The starting design is a nanobody with no settled place on its target: the modelling cannot say with confidence how the two fit together. The target is a predicted transcriptional regulator from Bacillales, and the sequence shown may be just one domain of it.

Target sequence: MPTLGERIKQLREQNNLTQKKLAEILGFKSVRAAQYIEADQRGLDHLSIIILADYFDVSLDYLVGRSDDPRRH

Starting nanobody: QVQLVESGGGLVQAGGSLRLSCAASGFTVSSYTMRWYRQAPGKEREWVAAITSRTGATYYADSVKGRFTISRDNAKNTVYLQMNSLKPEDTAVYYCNVIDYYSSPTPNNYWGQGTQVTVSA

The predicted pose of the binder on its target:
């Protein structure tokens, strides 16, 4: 199962976003925060996880790597 | 059949305003996160703004914050981009976008044909 960081990277690339744009969506001041998150070197708080699931329009289980099904229920 | 049709582009002087429209068919705009992208000549397509399906929350690229506003009219199944205080750097083809994760495990990515915005100095 993909990690949270791996899943975020996949979704970002599918949405034609740079890591800088991802940081902007999450309200981070530095692209390094997005880089660390995608490399699994830094976690996300639950609010940021909800923001990403809503932005990418995918289930929380898909985003956190508990499922390969992105559909929301 | 999913279709996205952008309109409202044109030529405007710096400091001016335009409102772009994205008329959608084949799906309900309030059920999906809707996005605007732009592509300037010789550059890669870049994300500009999004409005989410669940809460209608809005997100903006730093380069347009405070100047651009994304909105939607669910009765008309249409998404808008109000662009104020336009700069020559905003010159680009603007695209409306939706990604459908609901229909299959492989996402379906839909784009309109785009509308040209040209901002003269």
């Amino acid at each position: 199962m993909p990690t949270l960081g791996e899943r975020i990277k996949q979704l970002r690339e599918q949405n034609n976003l740079t890591q800088k744009k991802l940081a902007e969506i999450l309200g981070f001041k530095s692209v390094r925060a997005a880089q660390y998150i995608e490399a699994d070197q830094r976690g996300l708080d639950h609010l940021s996880i909800i923001i990403l699931a809503d932005y990418f329009d995918v289930s929380l289980d898909y985003l956190v790597g508990r499922s390969d099904d992105p559909r929301r229920h | 059949q999913v279709q996205l049709v952008e309109s409202g582009g044109g030529l405007v002087q710096a400091g001016g305003s335009l409102r772009l429209s994205c008329a959608a068919s084949g799906f309900t705009v309030s059920s999906y996160t809707m996005r605007w992208y732009r592509q300037a000549p010789g550059k890669e397509r870049e994300w500009v703004a999004a409005i989410t399906s669940r809460t209608g929350a809005t997100y903006y690229a730093d380069s347009v914050k405070g100047r651009f506003t994304i909105s939607r009219d669910n009765a008309k199944n249409t998404v808008y981009l109000q662009m104020n205080s336009l700069k020559p750097e905003d010159t680009a083809v603007y695209y409306c976008n939706v990604i459908d994760y609901y229909s299959s495990p492989t996402p379906n990515n839909y784009w309109g044909q785009g509308t040209q915005v040209t901002v003269s100095a």

All structures and changes in binding described here are computed, and none is measured. Each candidate makes one swap in the running best, initially the starting design, and is compared with it. Residues are numbered sequentially along each chain, not by an antibody scheme.

## Candidate 1: S53R

S53R, in CDR2, seems to enhance predicted affinity. With Ser53 the binder has no reliable placement, whereas Arg53 lies against the target's Asp57 and forms a salt bridge with it. It also comes close to the target's Arg72, so its positive charge meets both attraction and repulsion. With no earlier contacts to compare, the gain cannot be pinned on the salt bridge. This candidate becomes the running best.

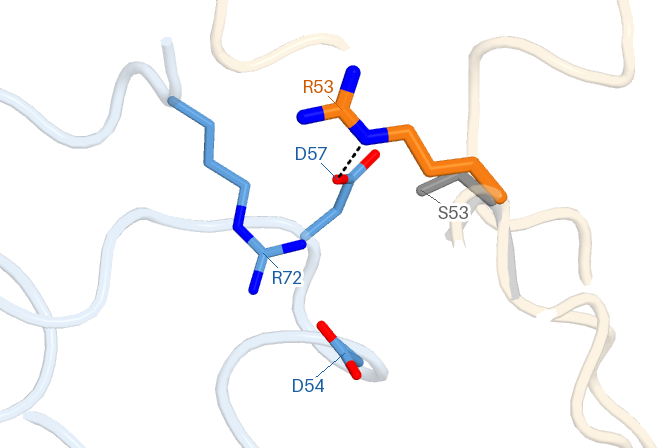
S53R near the target's Asp54, Asp57 and Arg72, with the old side chain in gray, the new one in orange and target residues in blue. Dashes in these pictures mark polar contacts in a single prediction; only those that persist from model to model count as bonds in the text.

## Candidate 2: R54W

For this binder, R54W in CDR2 is predicted to hinder binding severely. The binder's Arg54 sits near the like charge of the target's Arg72, so a neutral replacement might look helpful, yet with tryptophan the complex no longer has a dependable arrangement. The old contact does not explain the loss, though the bulky ring may be hard to accommodate. Arg54 stays.

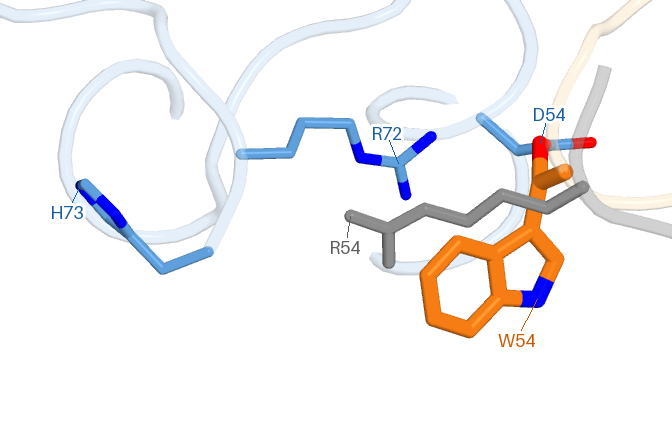
R54W beside the target's Asp54, Arg72 and His73.

## Candidate 3: T33H

T33H, in CDR1, is evaluated for its effect on binding, and the computed call is strongly unfavorable. The binder's Thr33 hydrogen-bonds to the backbone of the target's Asp54, while its own backbone bonds to the target's Asp57. The histidine variant cannot be placed with confidence. The chains approach closely here, and an imidazole ring probably needs more room than they leave. The swap is dropped.

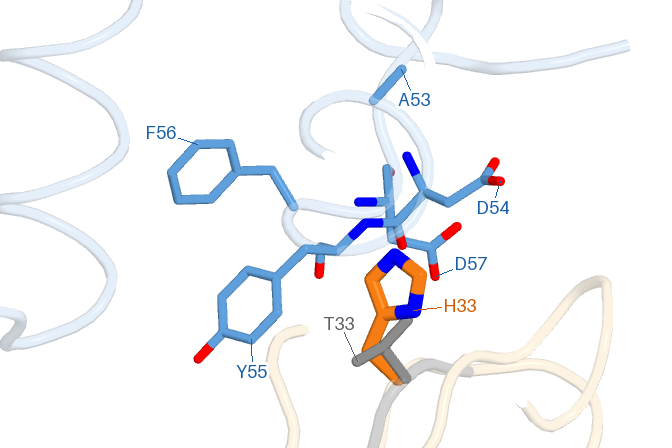
T33H laid onto the earlier design's pose, with the target's Ala53, Asp54, Tyr55, Phe56 and Asp57.

## Candidate 4: N109H

The N109H variant is predicted to leave this binder far less able to bind the target. Asn109, in CDR3, makes a hydrogen bond to the backbone of the target's Gln14, and with histidine no clear binding mode emerges. Histidine can form hydrogen bonds too, but its larger ring may not present a polar atom where the small amide does. The running best keeps Asn109.

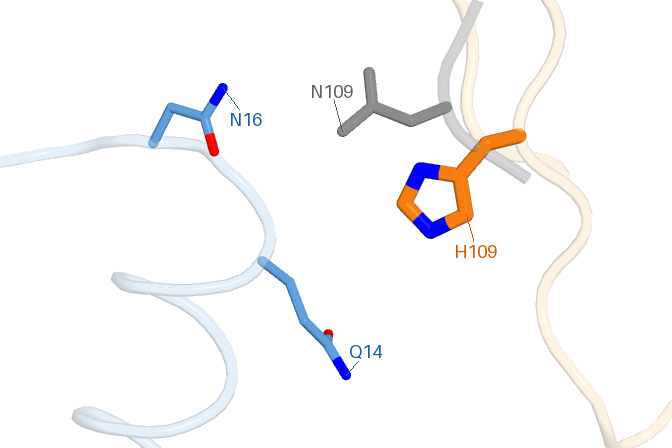
N109H next to the target's Gln14 and Asn16.

## Candidate 5: Y101L

Y101L, in CDR3, seems to diminish modelled affinity sharply. The binder's Tyr101 rests on a nonpolar patch formed by the target's Leu11, Val58 and Pro70, and hydrogen-bonds to the target's Asn15. With leucine, the binder's position becomes uncertain. Leucine is hydrophobic but has neither the flat ring nor the hydroxyl, which suggests that nonpolar character alone is not enough for this site. Tyr101 is retained.

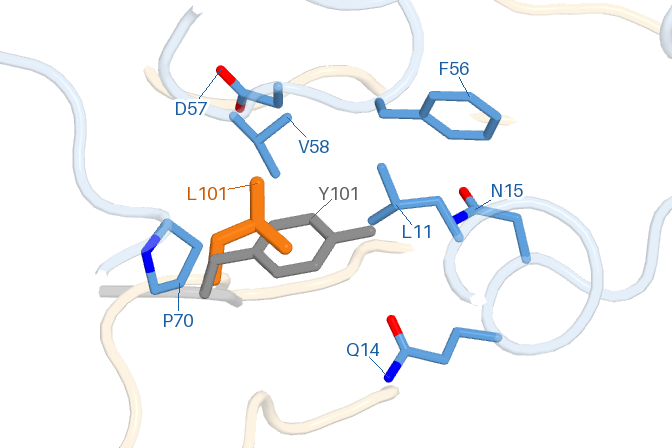
Y101L overlaid on the earlier design's pose, among the target's Leu11, Gln14, Asn15, Phe56, Asp57, Val58 and Pro70.

## Candidate 6: R35N

For this binder, R35N in CDR1 is expected to hinder binding greatly. The binder's Arg35 hydrogen-bonds to the target's Asn15 and to both the side chain and backbone of the target's Tyr55, against which it also lies. The asparagine variant yields no trustworthy complex. Although polar, asparagine is likely too short to link these two stretches of the target as arginine does. The swap is set aside.

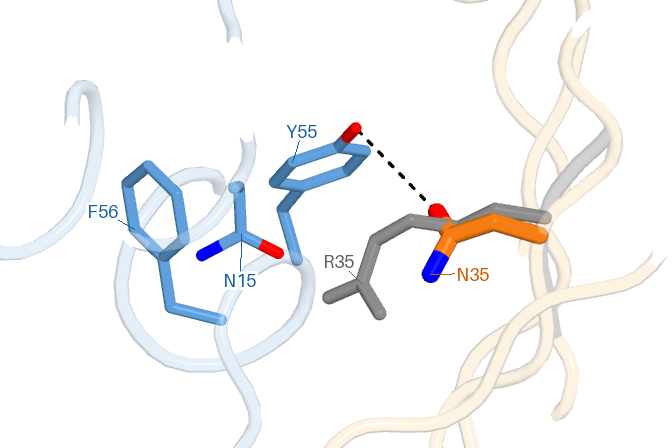
R35N with the target's Asn15, Tyr55 and Phe56.

## Candidate 7: T33S

The predicted call on T33S, in CDR1, is favorable for binding. Where the binder's Thr33 has hydrogen bonds to the target's Asp54 backbone and to its Asp57, Ser33 only grazes the target's Asp54, Tyr55 and Asp57. These lighter contacts do not account for an improvement. One possibility is that shedding threonine's methyl group eases a tight fit while keeping a hydroxyl available. Ser33 joins Arg53 in the running best.

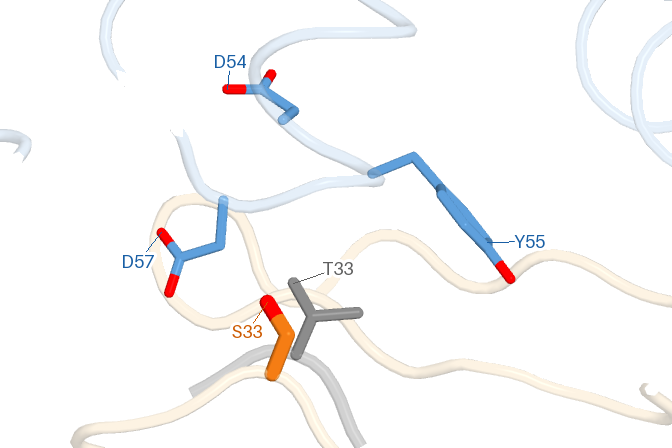
T33S facing the target's Asp54, Tyr55 and Asp57.

## Candidate 8: R35S

The R35S variant is modelled as much less able to bind the target. In the running best, Arg35 of CDR1 still hydrogen-bonds to the target's Asn15 and Tyr55 backbone. With serine, the nanobody finds no definite seat. As with asparagine, a short polar side chain is no substitute, which points to a need for arginine's reach, its charged hydrogen-bonding tip, or both. Arg35 remains.

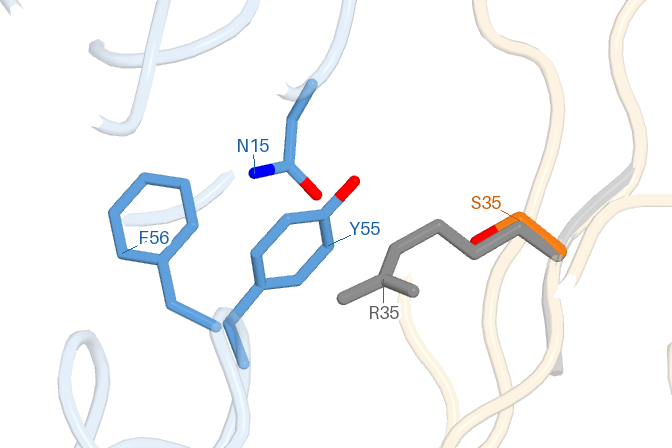
R35S placed on the earlier design's pose, alongside the target's Asn15, Tyr55 and Phe56.

## Candidate 9: Y59V

Y59V, in CDR2, appears to cut predicted affinity steeply. The binder's Tyr59 lies across the target's Ile25, Ile51 and Tyr55, a largely hydrophobic surface built from helical residues. The valine variant has no convincing fit to the target. Valine suits such a surface chemically, but its short, branched side chain probably cannot match the shape and span of the tyrosine ring. The running best is unchanged.

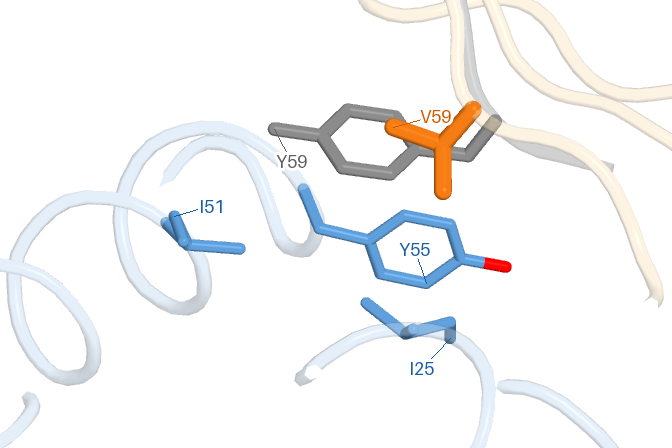
Y59V against the target's Ile25, Ile51 and Tyr55.

## Candidate 10: Y102R

For this binder, Y102R in CDR3 is computed to be roughly binding-neutral. The binder's Tyr102 leans on the target's Arg71, in a loop near the end of the chain, and Arg102 does the same. Either a ring or a long side chain can apparently supply this contact, so aromatic character seems dispensable here. With no clear gain, the swap is not carried forward.

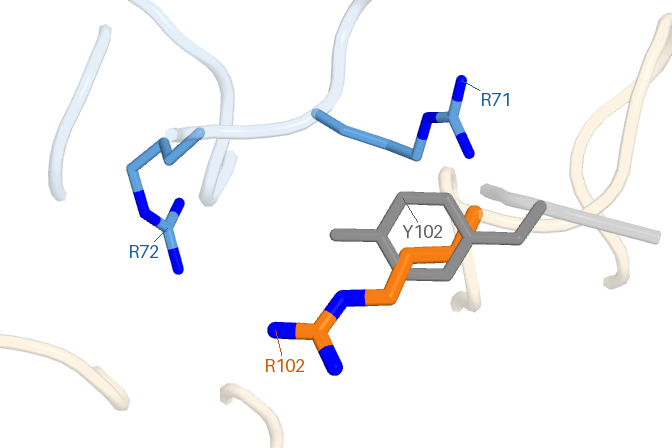
Y102R by the target's Arg71 and Arg72.

## Candidate 11: Y102Q

Y102Q is assessed at the same CDR3 position, and the prediction for binding is favorable. Gln102 keeps tyrosine's contact with the target's Arg71, adds one with its Arg72, and hydrogen-bonds to the target backbone at Asp57 and Arg72. Next door, the binder's Tyr101 gains a hydrogen bond to the target's Gln14 and contact with its Phe56.

Glutamine's neutral amide can both donate and accept hydrogen bonds. The benefit plausibly comes from backbone bonds that neither tyrosine nor arginine makes here, together with better seating of the neighboring ring. Gln102 enters the running best with Ser33 and Arg53.

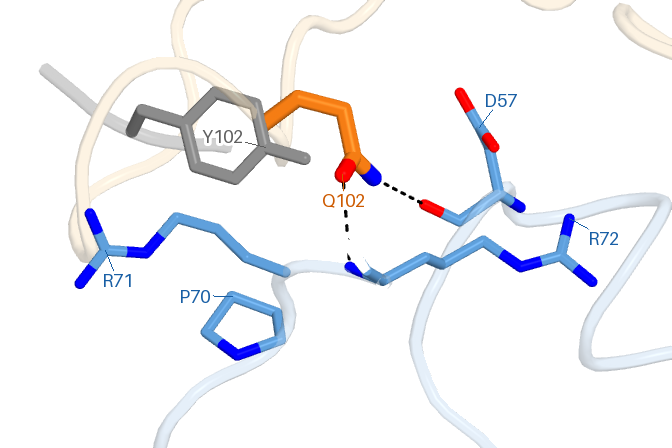
Y102Q with the old binder laid onto the new pose, showing the target's Asp57, Pro70, Arg71 and Arg72.

## Candidate 12: S33D

The S33D variant is expected to leave the nanobody far less able to bind. In the current running best, Ser33 of CDR1 hydrogen-bonds to the backbone of the target's Asp54. With aspartate, the arrangement of the complex is unresolved. A carboxylate cannot donate a hydrogen bond as the hydroxyl can, and it would bring negative charge toward the target's Asp54 and Asp57. Either effect, or the added bulk, could explain the loss. Ser33 is kept.

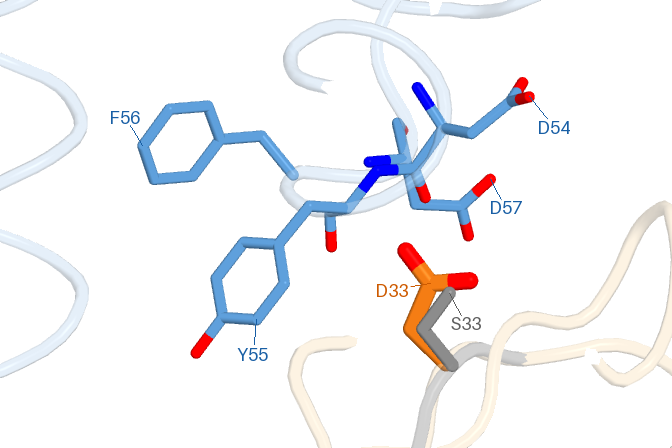
S33D superposed on the earlier design's pose, near the target's Asp54, Tyr55, Phe56 and Asp57.

## Candidate 13: R53A

R53A, in CDR2, seems to raise computed affinity. The binder's Arg53 has a salt bridge to the target's Asp57 but sits near the target's Arg72. Ala53 gives up both the attraction and the repulsion, and just brushes that aspartate. Elsewhere, packing against the target's Tyr55 is gained by the binder's Arg35 and lost by its Tyr59.

The salt bridge is evidently not required, perhaps because the nearby like charge and the cost of holding a flexible side chain still offset it. The contacts do not reveal why the original serine, also small, fared worse than arginine, and that comparison involves different binder residues at 33 and 102. The running best now carries Ser33, Ala53 and Gln102.

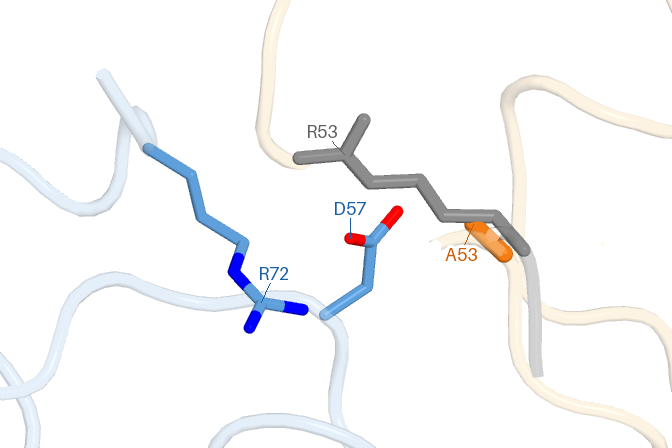
R53A close to the target's Asp57 and Arg72.

## Candidate 14: Y101L

For this updated binder, Y101L is again predicted to hinder binding badly. Tyr101 of CDR3 now touches the target's Leu11, Phe56, Val58 and Pro70 and hydrogen-bonds to its Gln14 and Asn15. Leucine once more leaves the placement in doubt. The improvements at other positions do not appear to lessen the reliance on this tyrosine, and it stays.

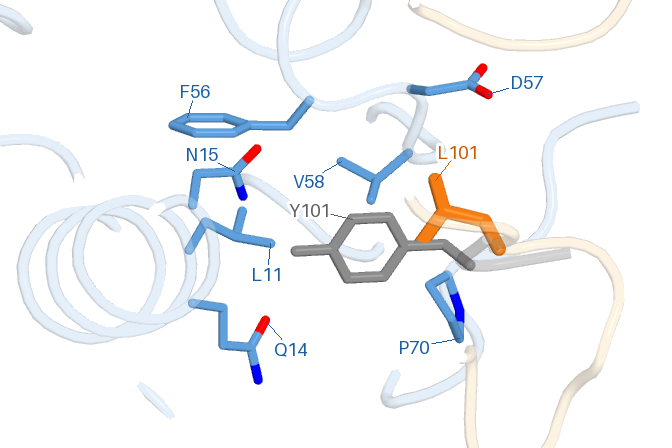
Y101L laid onto the earlier design's pose, surrounded by the target's Leu11, Gln14, Asn15, Phe56, Asp57, Val58 and Pro70.

## Candidate 15: Y59W

Y59W, in CDR2, is evaluated for binding, and the modelled call is heavily unfavorable. The binder's Tyr59 contacts the target's Ile25 and Ile51, and Trp59 keeps both while also reaching the target's Tyr55. The contacts alone therefore give no reason for the drop. Taken with the valine result, it suggests a site suited to tyrosine's particular size and shape, where touching more of the target need not mean fitting it better. The swap is discarded.

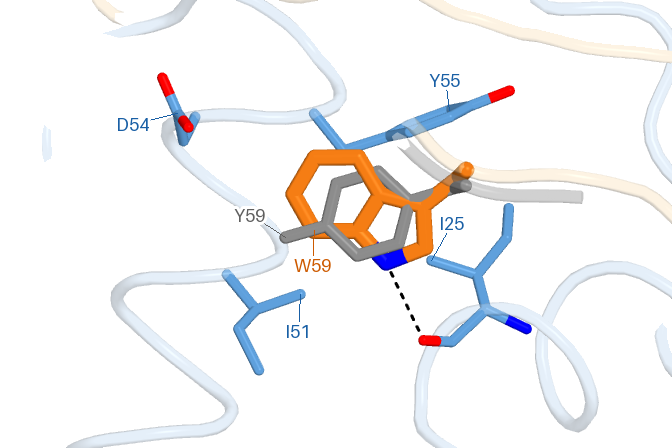
Y59W with the target's Ile25, Ile51, Asp54 and Tyr55.

## Candidate 16: S33Y

The S33Y variant is predicted to be much less able to bind the target. Ser33 in CDR1 is close enough to the target to bond with its Asp54 backbone, and with tyrosine no credible complex is found. Tyrosine has a hydroxyl too, but carries it at the far end of a large ring. Like the histidine result, this is consistent with a cramped site. The running best retains Ser33.

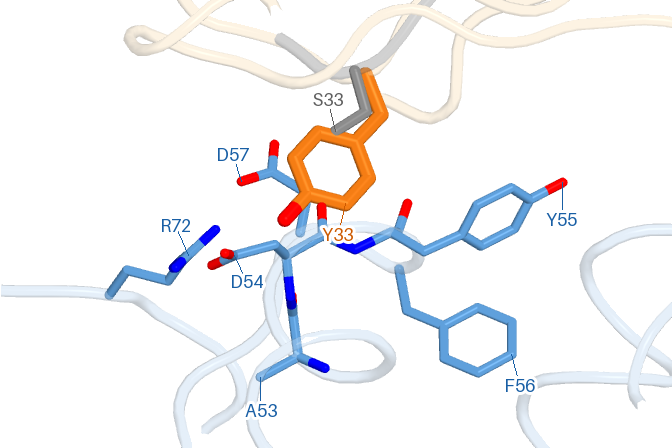
S33Y overlaid on the earlier design's pose, beside the target's Ala53, Asp54, Tyr55, Phe56, Asp57 and Arg72.

## Candidate 17: Y101R

Y101R, in CDR3, seems to diminish predicted affinity greatly. The binder's Tyr101 combines nonpolar packing on the target's Leu11, Phe56, Val58 and Pro70 with hydrogen bonds to its Gln14 and Asn15, and the arginine variant cannot be reliably positioned. Arginine offers length and hydrogen-bond donors, but would put a charge against that nonpolar patch. Together with leucine, it implies that the site calls for a ring and a polar tip at once. Tyr101 remains.

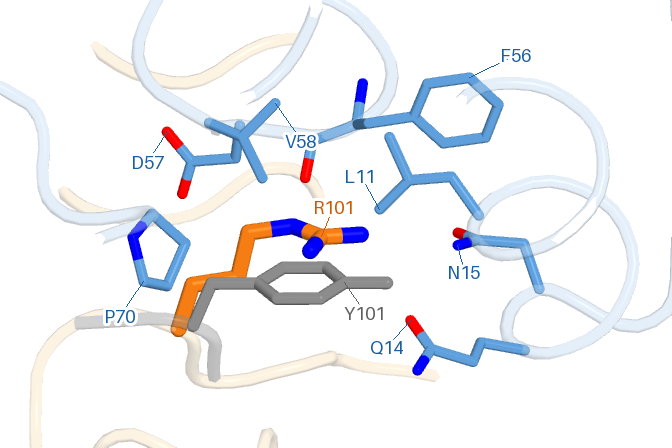
Y101R set on the earlier design's pose, amid the target's Leu11, Gln14, Asn15, Phe56, Asp57, Val58 and Pro70.

## Candidate 18: Y32H

For this binder, Y32H in CDR1 is expected to be about binding-neutral. Tyr32 and His32 each make only glancing contact with the target's Asp57, which fits a position at the rim of the interface. The binder's Ser33 picks up a hydrogen bond to the backbone of the target's Tyr55, but without a clear overall benefit. The swap is not adopted.

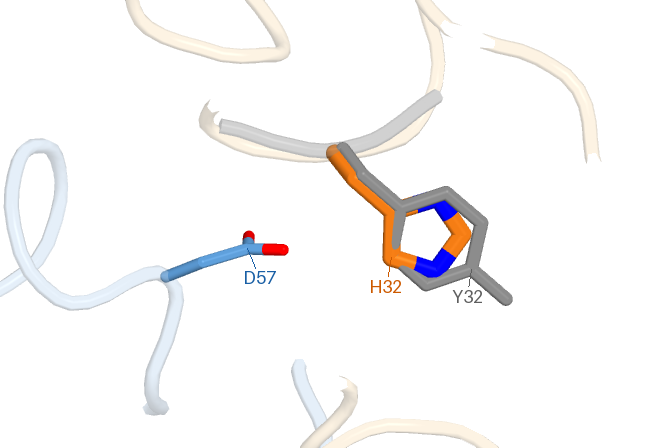
Y32H near the target's Asp57.

## The overall best

The best design is candidate 13, which differs from the start by T33S, S53A (by way of arginine) and Y102Q. It is predicted to bind far better than the starting nanobody, and its interface is modelled with confidence.

Final nanobody: QVQLVESGGGLVQAGGSLRLSCAASGFTVSSYSMRWYRQAPGKEREWVAAITARTGATYYADSVKGRFTISRDNAKNTVYLQMNSLKPEDTAVYYCNVIDYQSSPTPNNYWGQGTQVTVSA

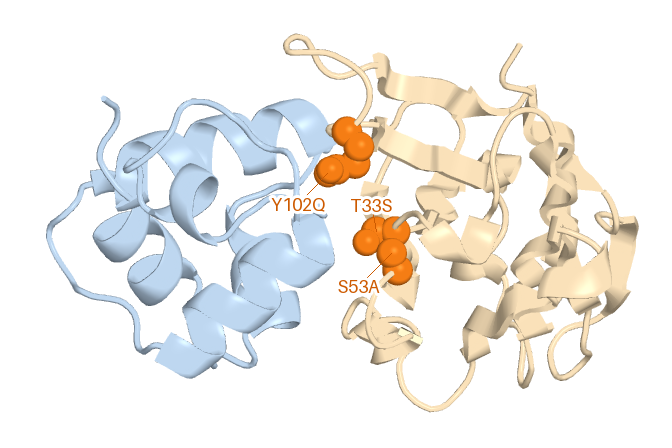
The whole final complex, with the target in pale blue, the binder in pale orange and the side chains that differ from the start as orange spheres.

## What this target wants

The predictions favor an interface carried by the binder's Tyr101, Arg35 and Tyr59. Position 101 does best with an aromatic ring on the target's Leu11, Phe56, Val58 and Pro70, plus hydrogen bonding to its Gln14 and Asn15. Position 35 calls for a long donor spanning the target's Asn15 and Tyr55, and position 59 for a tyrosine-sized ring on its Ile25 and Ile51.

Around this core, the predictions prefer serine at binder position 33, alanine over arginine at 53, and a glutamine at 102 that can bond to the target's backbone. The framework also takes part in the modelled complex, though no swap tests it. The binder's Trp47 lies on the target's Leu17, Lys21, Ile25 and Tyr55, the binder's Glu46 forms a salt bridge with the target's Lys21, and the binder's Tyr37 bonds to the target's Asn15 backbone.

In the binder, the predictions argue against rings or negative charge at 33, short side chains at 35, valine or tryptophan at 59, leucine or arginine at 101, tryptophan at 54 and histidine at 109. They appear to reward a close match of size and polarity more than an extra salt bridge or a larger contact surface.